A minibinder against a putative bacterial acetyltransferase

The binder covers a surface of the target made up of an exposed strand edge, the loop that follows it and one face of the next helix. The target is a putative bacterial acetyltransferase, possibly one domain of it, and the binder has 94 residues.

Target sequence: MQDTVSIRPIQPGDDAAMAAVIRTVMPEFGAVGSGFAINDPEVDWMSRAYAAPRHAYFVLERDGRVLGGAGVAPLAGGDPDTCELRKMYFLPEARGLGAGAAMMERCLTAVIAHLI

Starting binder: PPPLEPEFEESLDLSDDTSFRVVIERDPETGVVHIDIELRLGDDVFQLHLVDNNGDEPAKAILTADDGRRAVLVLSKETQRGIFAAFGVRLARD

Co-folded model of the target and the binder:
Amino acid sequence: MQDTVSIRPIQPGDDAAMAAVIRTVMPEFGAVGSGFAINDPEVDWMSRAYAAPRHAYFVLERDGRVLGGAGVAPLAGGDPDTCELRKMYFLPEARGLGAGAAMMERCLTAVIAHLI
Amino acid sequence: PPPLEPEFEESLDLSDDTSFRVVIERDPETGVVHIDIELRLGDDVFQLHLVDNNGDEPAKAILTADDGRRAVLVLSKETQRGIFAAFGVRLARD
Repeated sequence: MQDTVSIRPIQPGDDAAMAAVIRTVMPEFGAVGSGFAINDPEVDWMSRAYAAPRHAYFVLERDGRVLGGAGVAPLAGGDPDTCELRKMYFLPEARGLGAGAAMMERCLTAVIAHLI
Repeated sequence: PPPLEPEFEESLDLSDDTSFRVVIERDPETGVVHIDIELRLGDDVFQLHLVDNNGDEPAKAILTADDGRRAVLVLSKETQRGIFAAFGVRLARD
């Protein structure tokens, strides 16, 4: 059976799986310790954190498994045309399959739709 | 001077009306990585240029529409690493 990846907006049911992905991937990049995103309280509540206007978080899934995600949000304290791309983390098995390009497209489309 | 050859290029047809193209190049003299992205949404074409600087500062990228609308993306070093990893781009010589 051929595996097919898809990208969709995060839902509350994804929160635990997405937190697990984040905590798995961040040590690989050496981005651990106090002050890094792994300690960010939003990690366990990603769907809630990105429910506000001009926020979006997307999950990458395959066969019902969350394999990664990425999101966009306005930069706190920044100009209205300035946003932040956040928490783009893919498990290794999801990398290099064209999913990175698809996720970037979804994030950039959301920026254009929400900020312009 | 001749253009640099890309280290990585990927095109993705997302729908009949939407396409995405990414080109990643490393300057052989400086090691600085450039990511050039083109997103087509119907008749609109948006371009994003990312430059991986060696400073401690977050990278900034400008997303510009043909009609002059623009957005600025801020990318932490952590996010930049995530982007390269997601594209499957090898950064073994950082």

The binder's sixth strand pairs with the target backbone at C83 and L85, its sheet lies against the target helix from A101 to I112, and its own helix reaches target F29, M88, Y89 and F90. All structures, and all judgments of whether binding rises, falls or holds, are computed rather than measured. Each round changes the incumbent, the best design so far, which stays in place unless a replacement is stated. Changed residues always belong to the binder.

Round 1. The E78->T + A85->L variant is predicted to bind far less tightly than the starting design. In the starting binder's helix, E78 hydrogen-bonds to target Y89 and A85 rests against target F29 and R95. The variant cannot be placed reliably on the target. Threonine may be too short to reach Y89, but either change could be responsible.

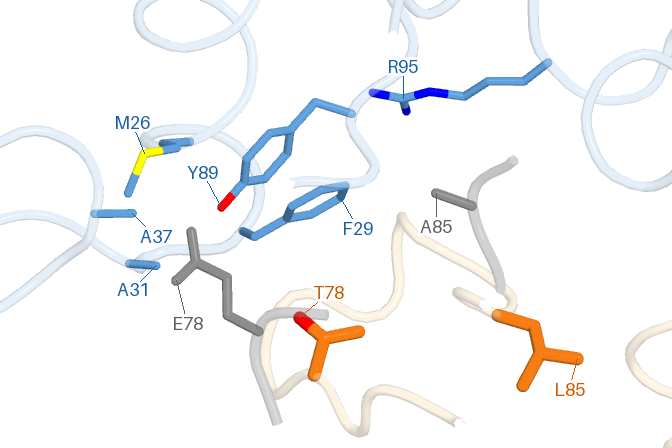
E78->T + A85->L laid onto the earlier pose near target F29, Y89 and R95, with old side chains gray, new ones orange and target residues blue. Each close-up shows one of several predicted models, with close polar atoms joined by dashes; only those that persist from model to model count as bonds in the text.

Round 2. With E10->R + R70->A + V72->Y in the binder, predicted affinity holds. Position 10 only grazes the target before and after. A70 gives up the salt bridge to target D81, while Y72 keeps the backbone hydrogen bonds to target D81 and C83. The salt bridge appears dispensable here.

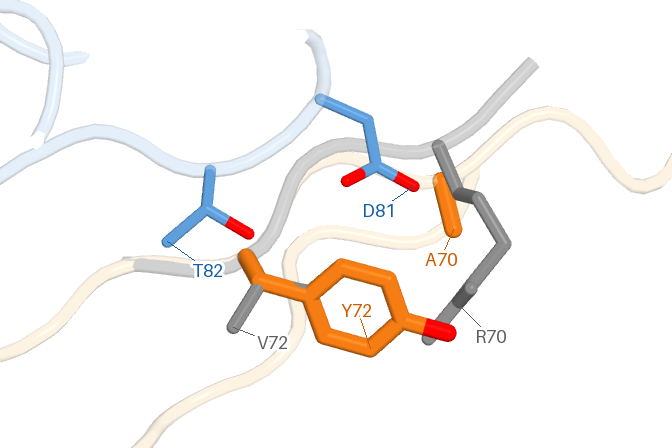
V72->Y + R70->A beside target D81 and T82.

Round 3. E10->K + L63->I + F87->Y makes the modelled binding worse. K10 remains peripheral, and position 63 shifts from target L108 to I112. Y87 keeps target G100 and A101 but loses M104. An added hydroxyl may suit this largely nonpolar site poorly, though its effect is not isolated.

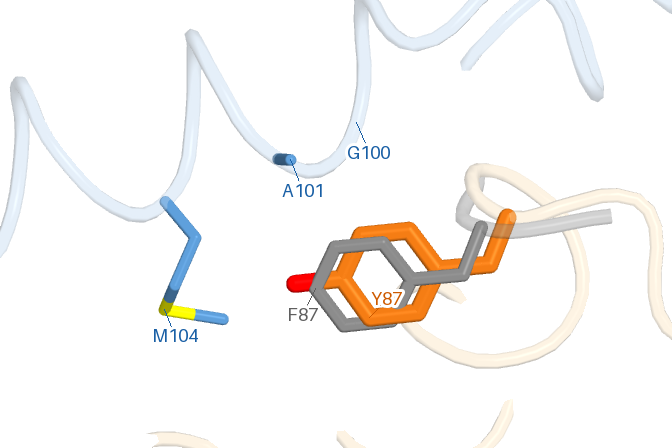
F87->Y beside target G100, A101 and M104.

Round 4. The L14->Y + F46->Y variant is about level with the incumbent in predicted binding. The two sheet positions keep their respective partners, target E105 and I112, so both seem to have room for a tyrosine.

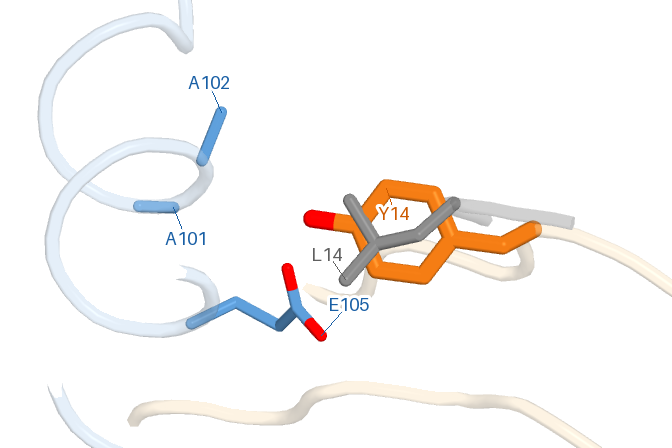
L14->Y beside target A101, A102 and E105.

Round 5. Relative to the incumbent, R70->H + V72->T + A85->I leaves predicted affinity about unchanged. H70 replaces the salt bridge to target D81 with a hydrogen bond, T72 preserves the strand pairing, and I85 still meets target F29 and R95. Added bulk at position 85 is therefore not enough in itself to explain round 1.

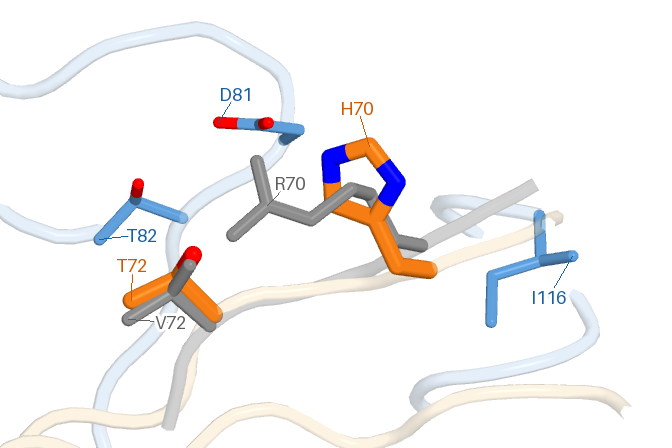
V72->T + R70->H beside target D81, T82 and I116.

Round 6. F20->M + F87->N gives a predicted loss of affinity. M20 retains the phenylalanine's contacts with target A101, M104 and E105. N87 hydrogen-bonds to the backbone of target A101 but no longer reaches M104, suggesting that a polar bond is a poor exchange for the ring's nonpolar surface.

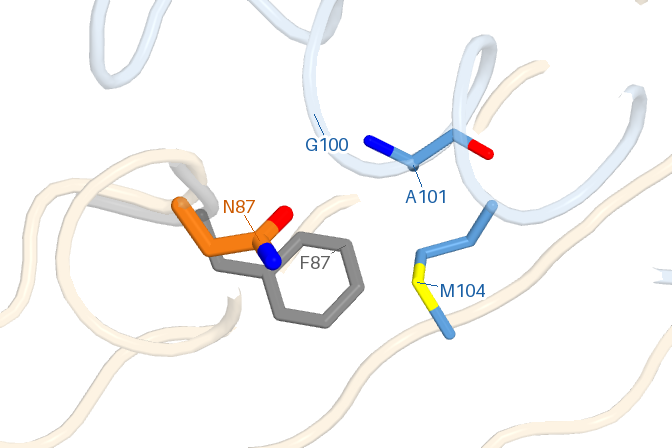
F87->N beside target G100, A101 and M104.

Round 7. The F20->L + V74->E + F87->T variant is expected to bind far less tightly, and the model finds no dependable placement for it. F20 and F87 both covered target A101 and M104, and V74 paired with target C83 and L85. Thinning that cover and putting a charge on the pairing strand are both plausible causes.

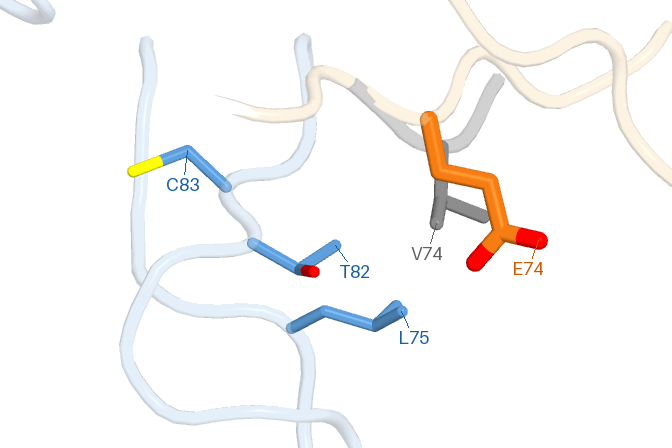
V74->E near target L75, T82 and C83.

Round 8. When L12->I + E78->L + F87->S enters the binder, predicted affinity falls sharply and the binding mode becomes uncertain. L12 lay against target A101. Leucine at 78 cannot hydrogen-bond to target Y89, and serine at 87 has little surface to offer the target helix. Their effects cannot be separated.

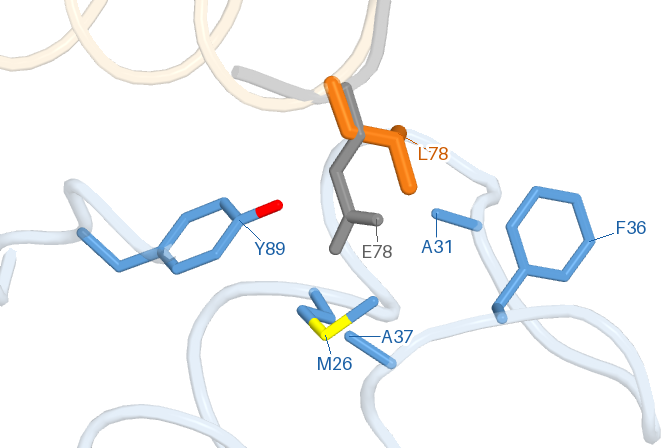
E78->L near target M26, A37 and Y89.

Round 9. F20->L + R69->I makes no appreciable difference to modelled binding. L20 keeps target A101 but loses M104 and E105, and I69 lets go of target I116. Since leucine is tolerated here, the other two changes are the likelier causes of the round 7 result.

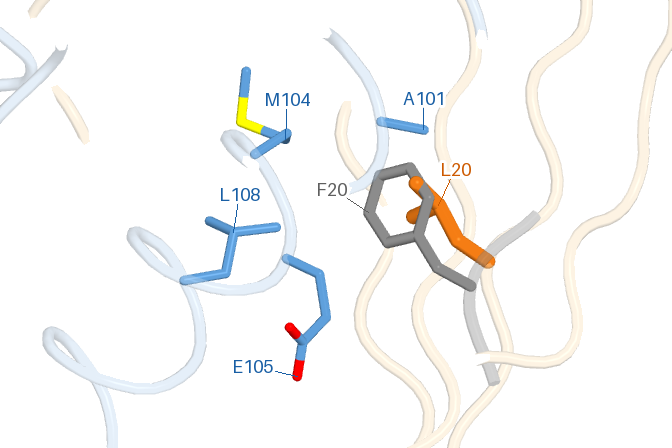
F20->L beside target A101, M104, E105 and L108.

Round 10. The F20->H + L75->T + F87->W variant is predicted to be a much weaker binder. W87 keeps the phenylalanine's partners, but H20 retains only target A101, and T75 scarcely reaches target L85, which the leucine covered. Binder T79 also loses its hydrogen bond to that residue's backbone. Polar side chains may be ill suited to these nonpolar patches.

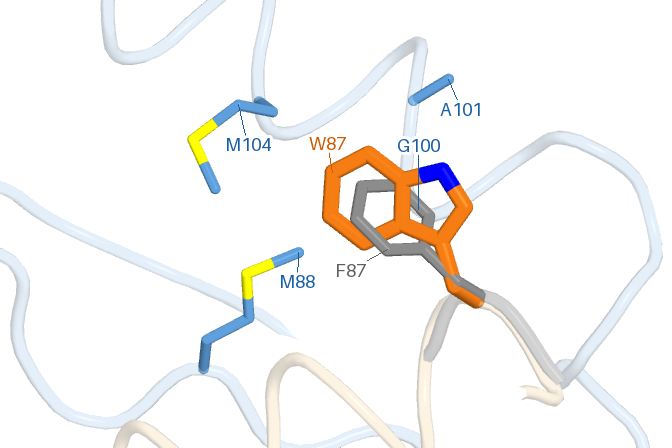
F87->W beside target M88, G100, A101 and M104.

Round 11. Against the incumbent, L39->Q + L75->I + A86->K greatly lowers predicted affinity, leaving no reliable bound arrangement. L39 met target E105 and L108, and L75 met target L85. A86 sat against target F90 with a backbone hydrogen bond to G96. Lysine may crowd that close approach, and glutamine may suit L108 poorly.

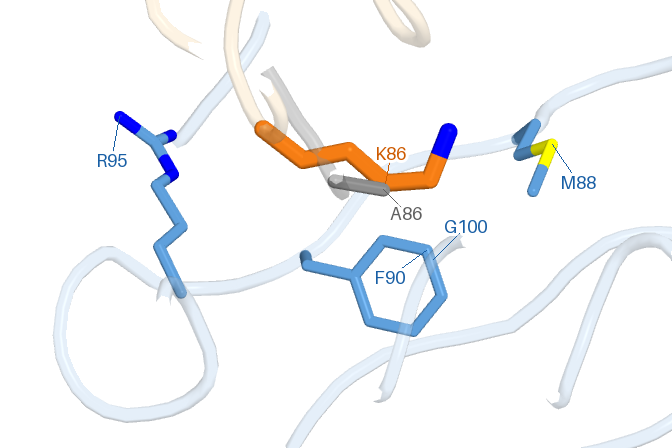
A86->K near target M88, F90, R95 and G100.

Round 12. F46->W + V72->T gives a predicted gain in affinity and becomes the incumbent. The larger ring of W46 keeps target I112 and adds L115, while binder L41 now also reaches I112. T72 makes the same contacts as valine and was part of a neutral set in round 5, so wider nonpolar cover by tryptophan is the likelier explanation.

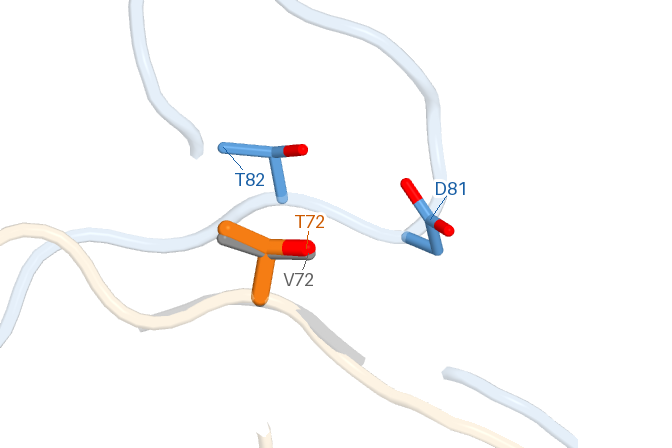
V72->T beside target D81 and T82.

Round 13. The E78->G + A85->L + A86->M variant is predicted to bind far less tightly than the new incumbent, with no trustworthy placement. Glycine removes the side chain that met target M26 and Y89 and may destabilize the binder helix. The other changes enlarge alanines lying against target F29, R95 and F90, where methionine at 86 may lack room.

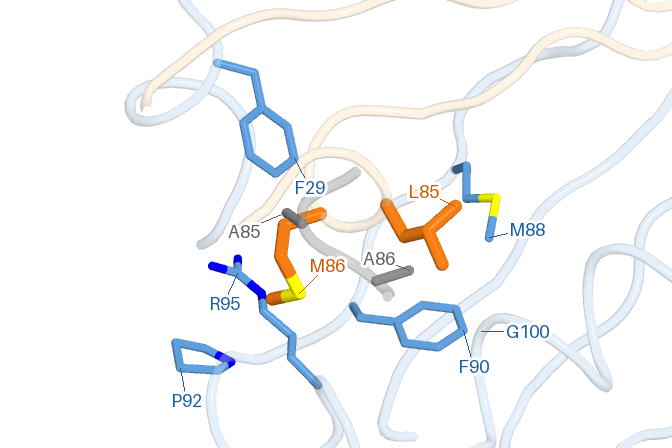
A86->M + A85->L laid onto the earlier pose near target F29, F90 and R95.

Round 14. With F20->R + L73->W, predicted affinity drops steeply. R20 forms a salt bridge with target E105 but loses M104. W73 extends from target V111 to C83, L85, M104, C107 and L108, while binder L12 and L14 lose their hold on the target helix. The bulky ring or the new charge may disturb the seating of the sheet, outweighing the added contacts.

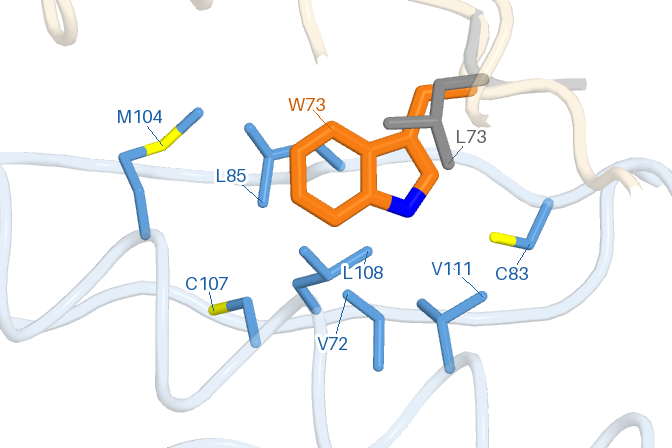
L73->W among target C83, L85, M104, C107, L108 and V111.

Round 15. L50->M + L75->K + F87->A worsens modelled binding. Position 50 has no lasting target contact in either form. K75 only brushes target L85, and A87 gives up target G100, A101 and M104. The loss of nonpolar cover at these two sites is a likely cause.

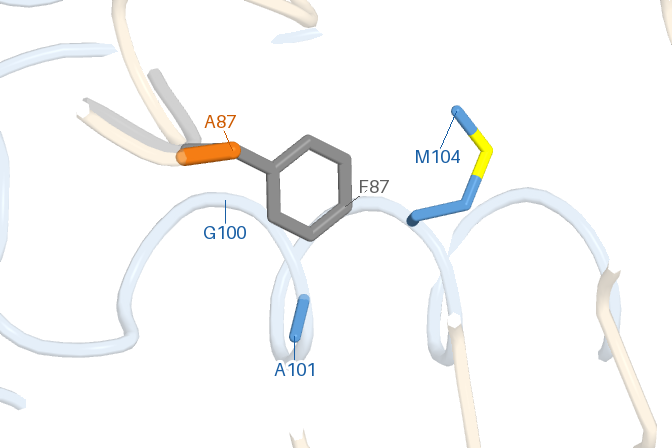
F87->A near target G100, A101 and M104.

Round 16. The L73->I + T79->E + I83->F variant is a stronger binder by prediction, and all three changes are carried forward. I73 stays on target V111. Position 79 moves from target L85 to R86 and K87, hydrogen-bonding to the K87 backbone, while F83 adds L85 to target M88 and M104. An acid beside two basic residues and a ring filling a nonpolar patch could both contribute.

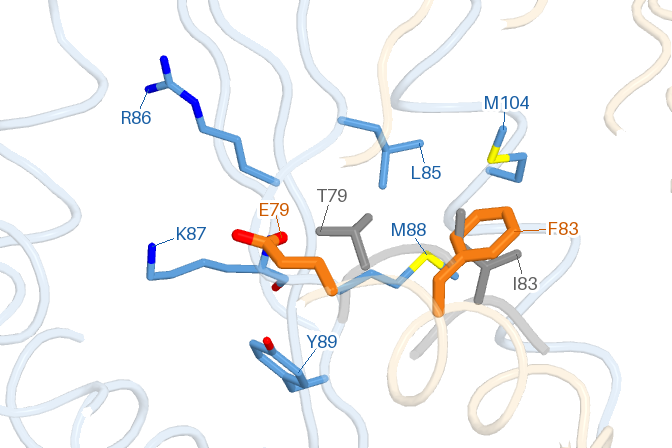
T79->E + I83->F beside target L85, R86, K87, M88 and M104.

Round 17. Compared with this incumbent, V22->A + E79->Y lowers predicted affinity markedly. A22 no longer reaches target A101. Y79 keeps target R86 and K87 and adds A37 and Y89, but loses the backbone hydrogen bond and the negative charge. Either the shortened sheet residue or the missing acid could account for the drop.

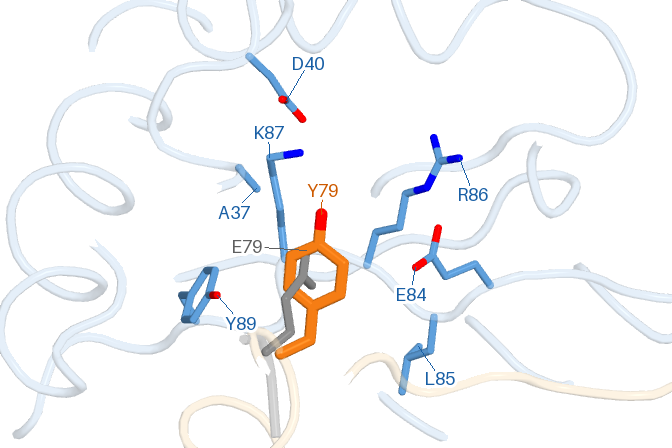
E79->Y beside target A37, R86, K87 and Y89.

Round 18. R70->K + F87->N brings a predicted affinity loss. Position 70 is marginal before and after. N87 again hydrogen-bonds to the backbone of target A101, this time giving up M88, and binder F8 and E10 leave the target stretch from G96 to G98. As in round 6, removal of the ring is the likelier cause.

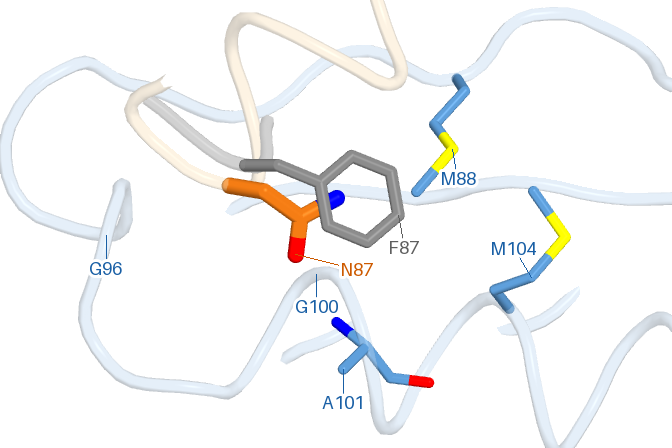
F87->N beside target M88, G100, A101 and M104.

Round 19. The F20->I + D43->R + G82->A variant is predicted to bind more tightly and replaces the incumbent. I20 keeps target A101, M104 and E105, and loop position 43 makes no lasting target contact in either form. A82 rests against target F29 and Y89, which glycine only grazed. Its methyl group may fill a gap and steady the binder helix, though no change is isolated.

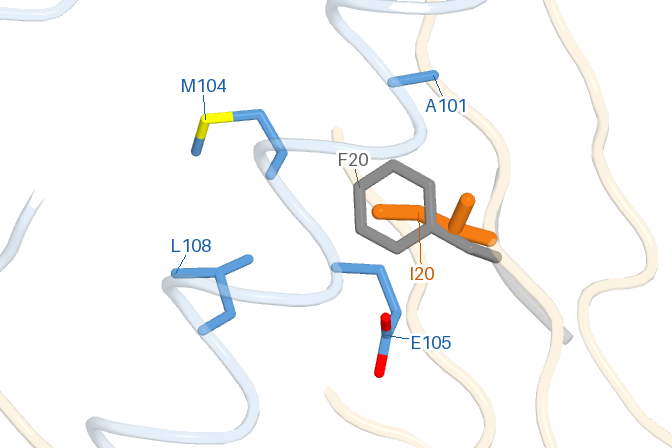
F20->I beside target A101, M104, E105 and L108.

The best design overall is that of round 19, carrying F20->I + D43->R + F46->W + V72->T + L73->I + T79->E + G82->A + I83->F. It is predicted to bind far better than the starting design, with a confidently modelled interface.

Final binder: PPPLEPEFEESLDLSDDTSIRVVIERDPETGVVHIDIELRLGRDVWQLHLVDNNGDEPAKAILTADDGRRATIVLSKEEQRAFFAAFGVRLARD

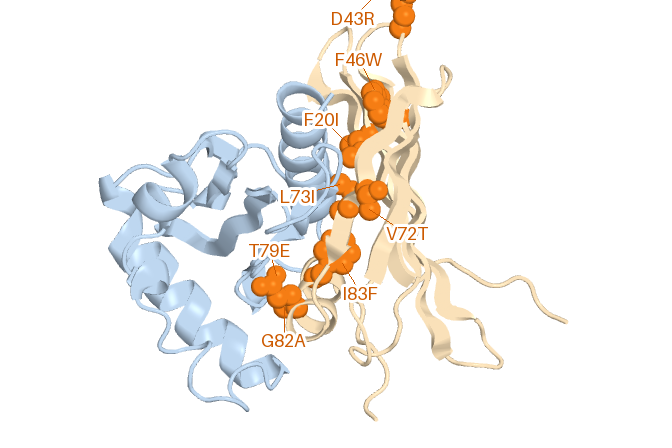
The final complex, with the target pale blue, the binder pale orange and side chains that differ from the start as orange spheres.

The predictions favor a binder that pairs with the target strand through the backbone of positions 72 and 74 and covers the neighboring nonpolar surface. On the sheet, they favor isoleucine at 20 and valine at 22 against target A101, leucine at 39 against L108, tryptophan at 46 against I112, isoleucine at 73 against V111 and leucine at 75 against L85. On the binder helix, they favor phenylalanines at 83 and 87 against target M88 and M104, glutamate at 79 beside R86 and K87, and alanines at 82 and 86 against F29 and F90. Binder positions 10, 14, 69 and 70 and the side chain at 72 appear permissive.

Every variant that replaces binder F87, E78, L75 or A86 is predicted to bind worse, as are those with histidine or arginine at 20 or tryptophan at 73. Because these changes always come with others, they are cautions and not established individual effects. Overall, the predictions favor closely fitted nonpolar side chains over trading that cover for a new hydrogen bond or salt bridge.